The target is barstar from Kandleria, a member of the family of proteins that inhibit the ribonuclease barnase. The site addressed here spans its N-terminal strand, the following loop and a helix bearing both acidic and hydrophobic side chains.

Target sequence: MDIYIDFRFIENKDAFFDTINDLLVCDVNDLEAFYHLLLHVKNMNIIFLYSSNMIFDDMFIKQIKKADRKNKKLRIIIEETERCY

Starting antibody Fv: VH: QVQLVQSGAEVKKPGASVKVSCKASGYGSTNFAISWVRQAPGQGIEWMGWILSYNGETNYAQKVQGRVTMTTDRSTSTAYMDLRSLRSDDTAVYYCARPRYLARIGGNAYFVMDVWGQGTTVTVSS VL: DVVMTQSPLSLPVTLGQPASISCRSSQSLVNLLGVTQLNWFQQRPGQSPRRLIYKVSNRDSGVPDRFSGSGSGTDFTLKISRVEAEDVGFYYCMQYLLNTHTFGGGTKVEIK

All structures and binding effects described here are computed predictions, not measurements. Numbering runs sequentially along each chain rather than following an antibody scheme.

Initially, heavy-chain CDR-H3 bridges the target's strand and helix, CDR-H1 and CDR-H2 meet its loop around R8, and light-chain CDR-L1 covers its hydrophobic M1, I3, L23 and L24.

## Variant 1

Under heavy-chain Y54V and light-chain L32P, predicted binding is better than at the start. Valine rests against target R8 and F9 as tyrosine did, and proline keeps leucine's contact with target M1. Smaller side chains seem sufficient, though the unchanged partners leave the gain unexplained. This becomes the current lead.

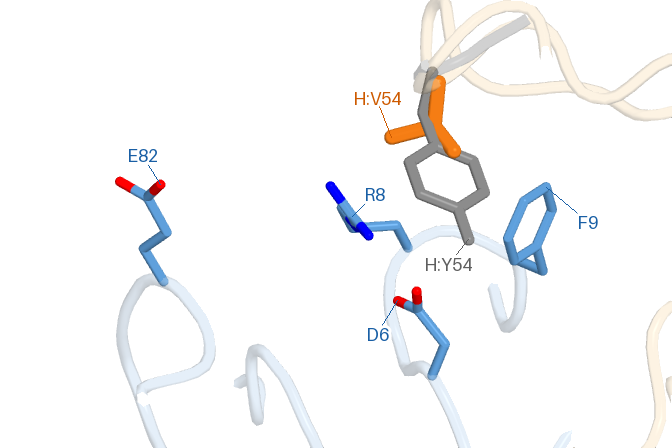
Heavy-chain Y54V, with the old side chain gray, the new one orange, and target D6, R8, F9 and E82 blue. Here and below, any dashes link polar atoms that lie close in one sampled model; only those that persist from model to model count as bonds in the text.

## Variant 2

Computationally, the binder carrying heavy-chain Y27W and light-chain V35F binds comparably to the current lead. Tryptophan gives up a marginal contact with target E11. Phenylalanine covers target L24 and V25 just as valine does, so its bulk finds no new partner. Neither mutation is kept.

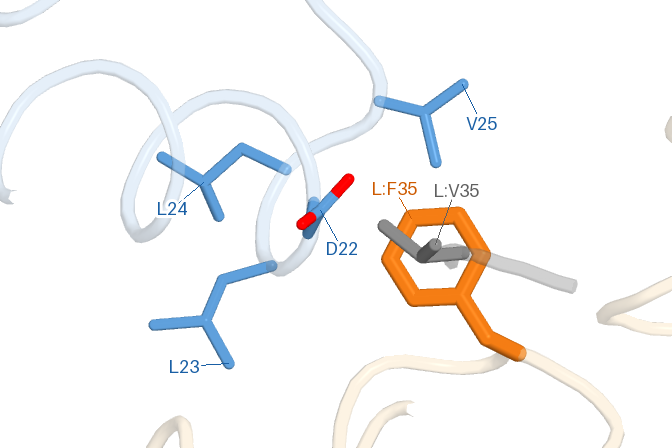
Light-chain V35F beside target D22, L23, L24 and V25.

## Variant 3

Heavy-chain R100Y with light-chain N31H is predicted to be unfavorable. The variant cannot be placed reliably, so its contacts are unknown. In the current lead, light-chain N31 has no steady partner, whereas heavy-chain R100 forms a salt bridge with target D22. Losing that positive charge is a plausible cause.

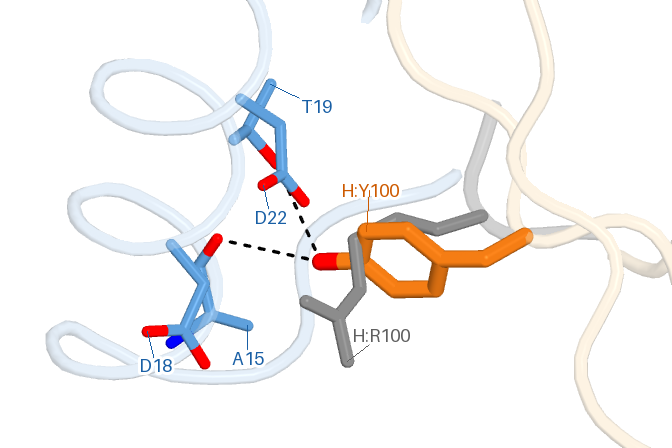
Heavy-chain R100Y with target A15, D18, T19 and D22.

## Variant 4

Given light-chain L33H/Y54F/Y96K, modelled binding drops, and no dependable pose emerges. Of the replaced residues, only L33 is substantially engaged, lying against target M1, I3 and L23. Polar histidine may suit that greasy patch poorly, although its effect is not isolated.

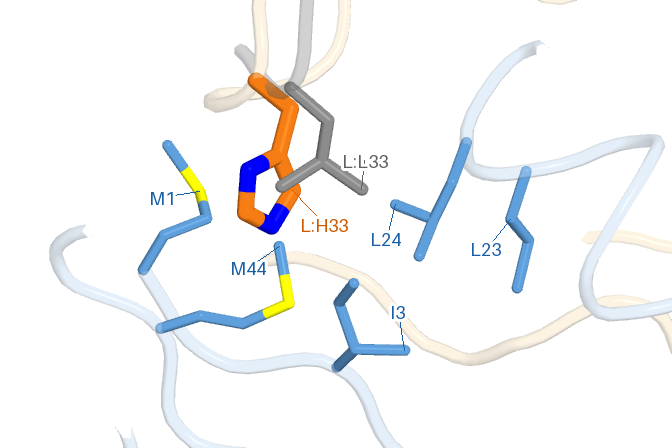
Light-chain L33H among target M1, I3, L23, L24 and M44.

## Variant 5

What heavy-chain A103L/R104I does, in the prediction, is sharply reduce binding, leaving the pose uncertain. In the current lead, A103 sits against target L23, and R104 hydrogen-bonds to target Y4, backbone to backbone. Leucine might crowd the helix, while branched isoleucine might reshape the loop that presents this bond.

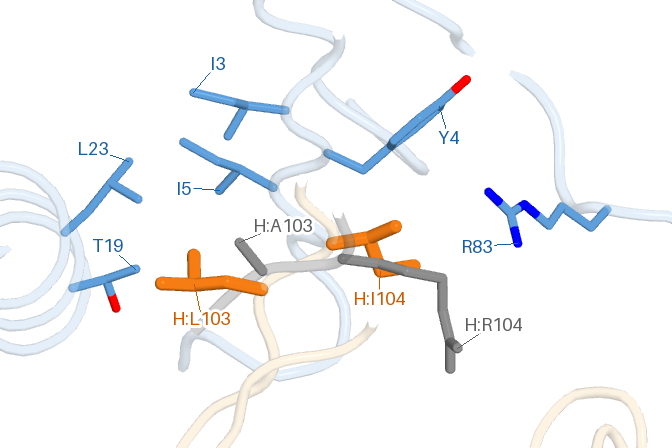
Heavy-chain A103L/R104I near target I3, Y4, I5 and L23.

## Variant 6

With heavy-chain F32Y and light-chain P32W/G34N, the variant is expected to bind more weakly than the current lead. Its placement is unresolved. Light-chain P32 is the only replaced residue with a firm contact, to target M1. Exchanging both a rigid proline and a flexible glycine could disturb CDR-L1's shape.

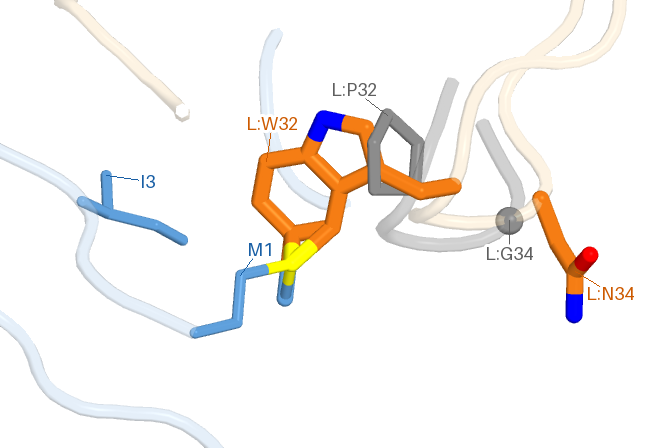
Light-chain P32W/G34N beside target M1 and I3.

## Variant 7

Under heavy-chain G28T and light-chain N31I/V35A, predicted binding is better. Threonine retains glycine's backbone hydrogen bond to target E11 and adds one through its hydroxyl. Isoleucine reaches target L23, where asparagine had no steady contact. Alanine trades target V25 for L23, keeps L24, and forms a backbone hydrogen bond with L23, perhaps because its small size lets the loop approach.

Nearby, light-chain Q37 gains a hydrogen bond to the backbone of target D22. The mutations share the credit, and all enter the current lead.

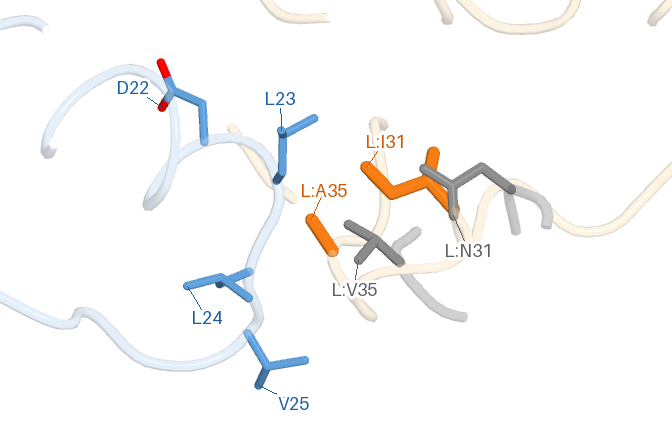
Light-chain N31I/V35A with target D22, L23, L24 and V25.

## Variant 8

Computationally, the binder carrying heavy-chain A103R and light-chain L33V/A35V compares very unfavorably with the current lead. No trustworthy pose results, but all the replaced residues touch target L23. A long, charged arginine, a shorter side chain at 33 and a larger one at 35 could each spoil that hydrophobic fit.

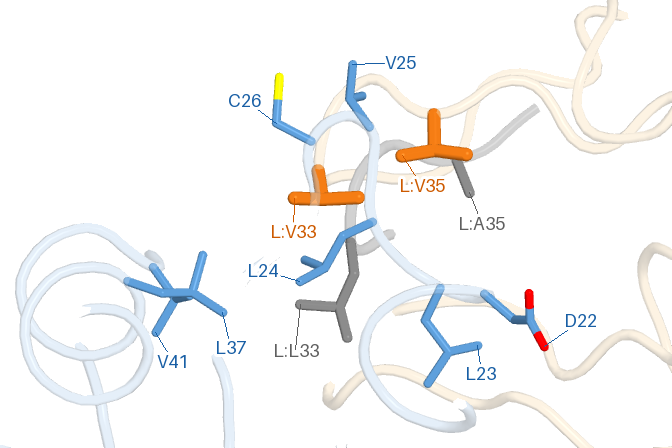
Light-chain L33V/A35V, laid onto the earlier design's pose, near target D22, L23, L24 and V25.

## Variant 9

Heavy-chain V54Q/R100Y is computed to be unfavorable. Glutamine preserves the contacts with target R8 and F9. Tyrosine leans on target A15 and D18, but forfeits arginine's hydrogen bond to T19 and salt bridge to D22. R100Y has again accompanied a decline, suggesting that aromatic packing substitutes poorly for these polar interactions.

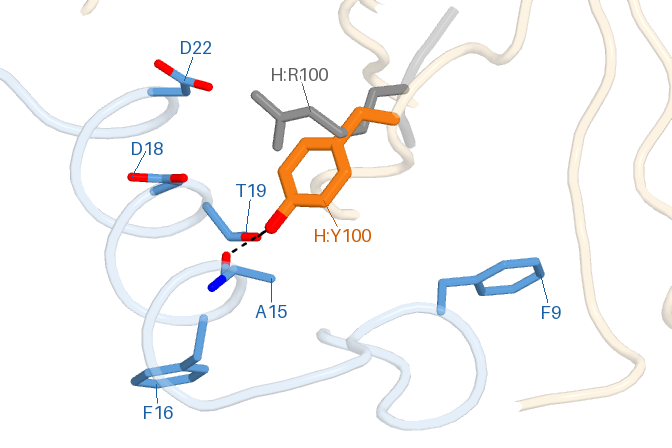
Heavy-chain R100Y facing target A15, D18, T19 and D22.

## Variant 10

Given heavy-chain R100K/R104W/G106Y, predicted binding drops. Tryptophan keeps the backbone bond to target Y4 and lies against Y4 and D6, while tyrosine reaches target M1. Lysine, however, only grazes target D18, and both it and heavy-chain L102 let go of target T19 and D22. Charge alone may be insufficient at position 100, where arginine offers longer reach and more hydrogen-bond donors.

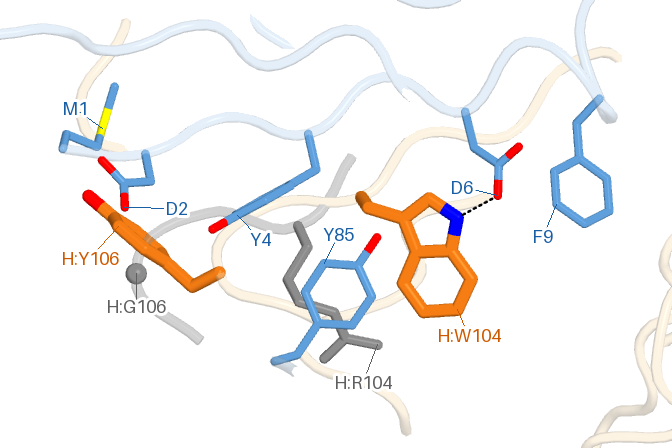
Heavy-chain R104W/G106Y near target M1, D2, Y4 and D6.

## Variant 11

Heavy-chain S29F/N31S/S53P boosts modelled binding. Position 31 moves from target R8 and F9 to E11, position 29 loses its E11 contact, and position 53 still has no steady partner. These contacts do not explain the gain, which might reflect loop shape. All three mutations join the current lead.

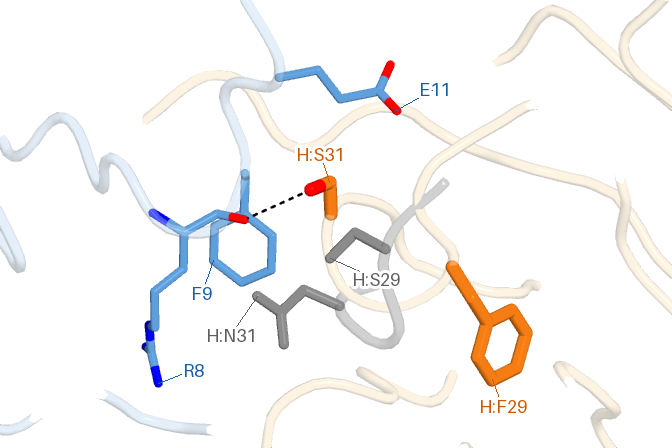
Heavy-chain S29F/N31S with target R8, F9 and E11.

## Variant 12

Versus the current lead, the variant with heavy-chain A109V and light-chain D60A/L98Q is predicted to be the stronger binder. None of these positions steadily touches the target before or after. Heavy-chain R104 gains packing against target Y4, so the benefit may be indirect. The mutations are carried forward.

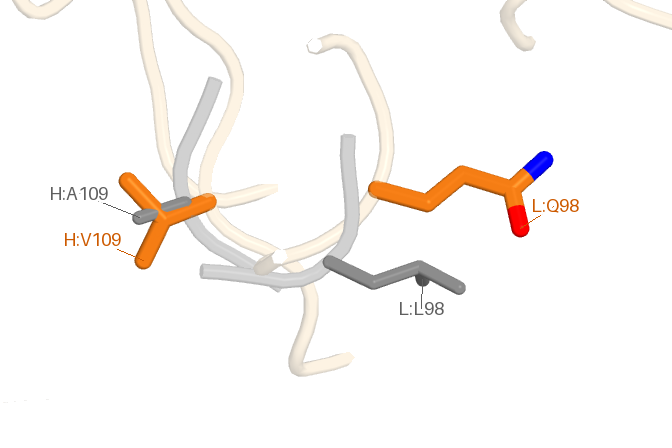
Heavy-chain A109V and light-chain L98Q, with no target residue close enough to draw.

## Variant 13

Under heavy-chain R104I/I105L and light-chain L33R, computed binding is far worse, with no reliable pose. In the current lead, light-chain L33 nestles among target I3, L23, L24 and M44, where burying a charge would probably be costly. The heavy-chain mutations may also disturb contacts with target M1, I3 and Y4.

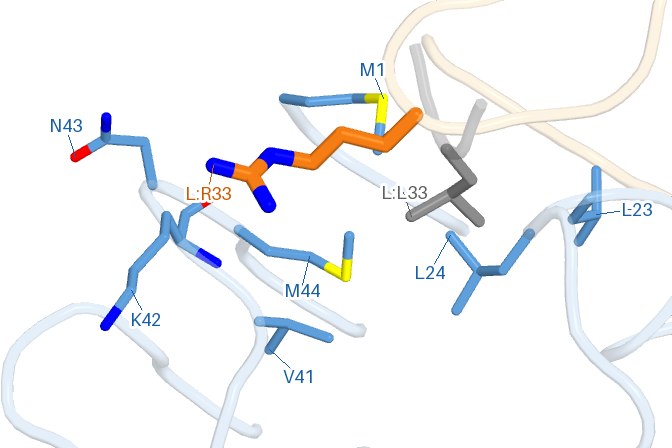
Light-chain L33R among target M1, L23, L24 and M44.

## Variant 14

Computationally, the binder carrying heavy-chain Y101D/A103S and light-chain I31V binds much less favorably than the current lead, and its placement is uncertain. Aspartate removes the aromatic ring that meets target F9. Serine adds polarity and valine removes bulk at positions facing target L23. Weakened hydrophobic packing is a reasonable inference.

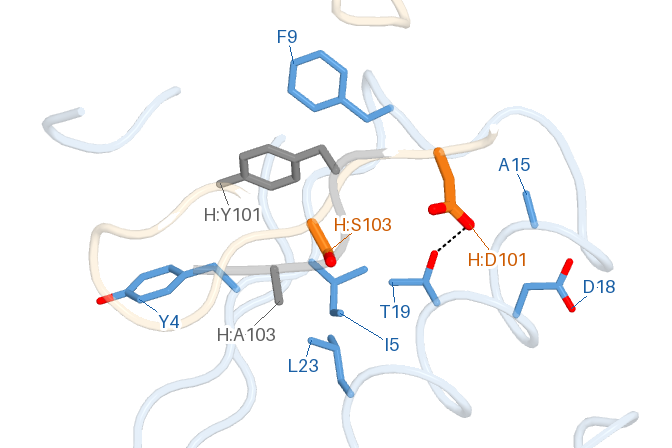
Heavy-chain Y101D/A103S near target F9, T19 and L23.

## Variant 15

Heavy-chain T30D/I105L with light-chain G34Y is predicted to be strongly unfavorable. Aspartate remains peripheral to target R8 and F9, and leucine keeps isoleucine's partners, target M1 and I3. Tyrosine spreads over target M1, L23 and L24, where glycine made little contact, but heavy-chain L102 and light-chain I31 both lose L23. The new ring may displace more useful packing.

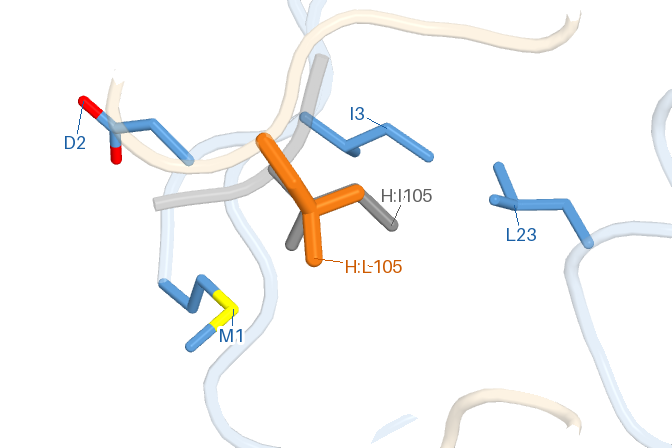
Heavy-chain I105L beside target M1, D2, I3 and L23.

## Variant 16

Given heavy-chain P99M and light-chain Q37F, modelled binding rises. Position 99 has no steady target contact either way. Phenylalanine gives up glutamine's hydrogen bond to target D22 and only brushes D22 and L23, while light-chain A35 loses its backbone bond. Light-chain K55, however, gains a salt bridge to target D22, which may offset those losses. This becomes the current lead.

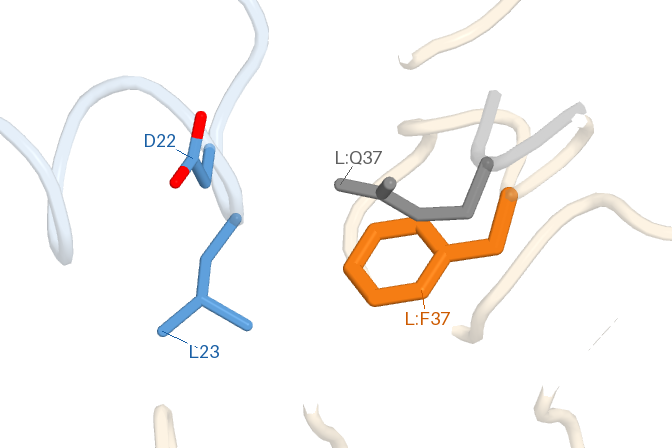
Light-chain Q37F beside target D22 and L23.

## Variant 17

Heavy-chain T30N/V112N with light-chain T100P leaves predicted binding about as it was. These positions touch the target faintly at most. Changes elsewhere may cancel out: for example, heavy-chain G106 gains a backbone bond to target D2, while light-chain K55 loses its salt bridge. The current lead stands.

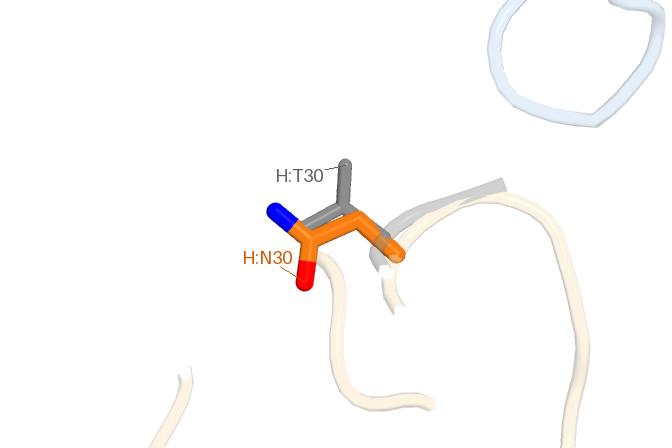
Heavy-chain T30N, with no target residue near enough to show.

## The resulting design

Variant 16 is the best overall and is predicted to bind far better than the start. It carries heavy-chain G28T/S29F/N31S/S53P/Y54V/P99M/A109V and light-chain N31I/L32P/V35A/Q37F/D60A/L98Q.

Final sequence: VH: QVQLVQSGAEVKKPGASVKVSCKASGYTFTSFAISWVRQAPGQGIEWMGWILPVNGETNYAQKVQGRVTMTTDRSTSTAYMDLRSLRSDDTAVYYCARMRYLARIGGNVYFVMDVWGQGTTVTVSS VL: DVVMTQSPLSLPVTLGQPASISCRSSQSLVIPLGATFLNWFQQRPGQSPRRLIYKVSNRASGVPDRFSGSGSGTDFTLKISRVEAEDVGFYYCMQYLQNTHTFGGGTKVEIK

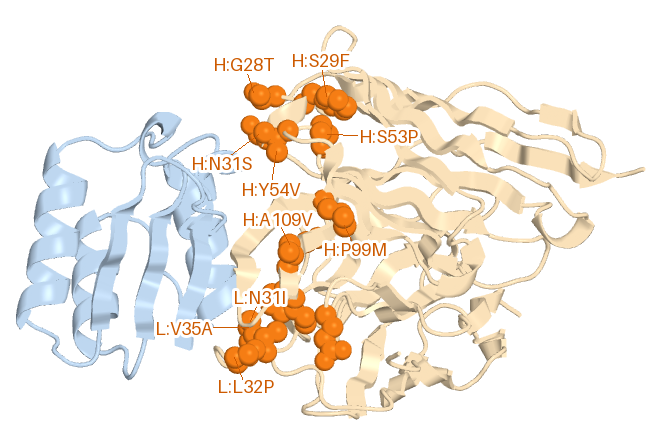
The final complex, with the target pale blue, the binder pale orange and side chains that differ from the start as orange spheres.

The predictions favor closely fitted nonpolar side chains over target M1, I3, L23 and L24, supplied by heavy-chain L102, A103 and I105 and light-chain I31, P32, L33 and A35. At target D22 they favor positive partners, namely heavy-chain R100 and light-chain K55. Heavy-chain R104 pairs its backbone with target Y4. Along the target's loop, the favored arrangement has a hydroxyl at heavy-chain 28 for E11, an aromatic ring at heavy-chain 101 for F9, and a compact valine at heavy-chain 54 for R8 and F9.

The predictions disfavor replacing heavy-chain R100, placing polar or charged residues at light-chain 33 or heavy-chain 103, and enlarging heavy-chain A103 or light-chain G34. Because every variant combines mutations, these preferences for individual positions remain inferences.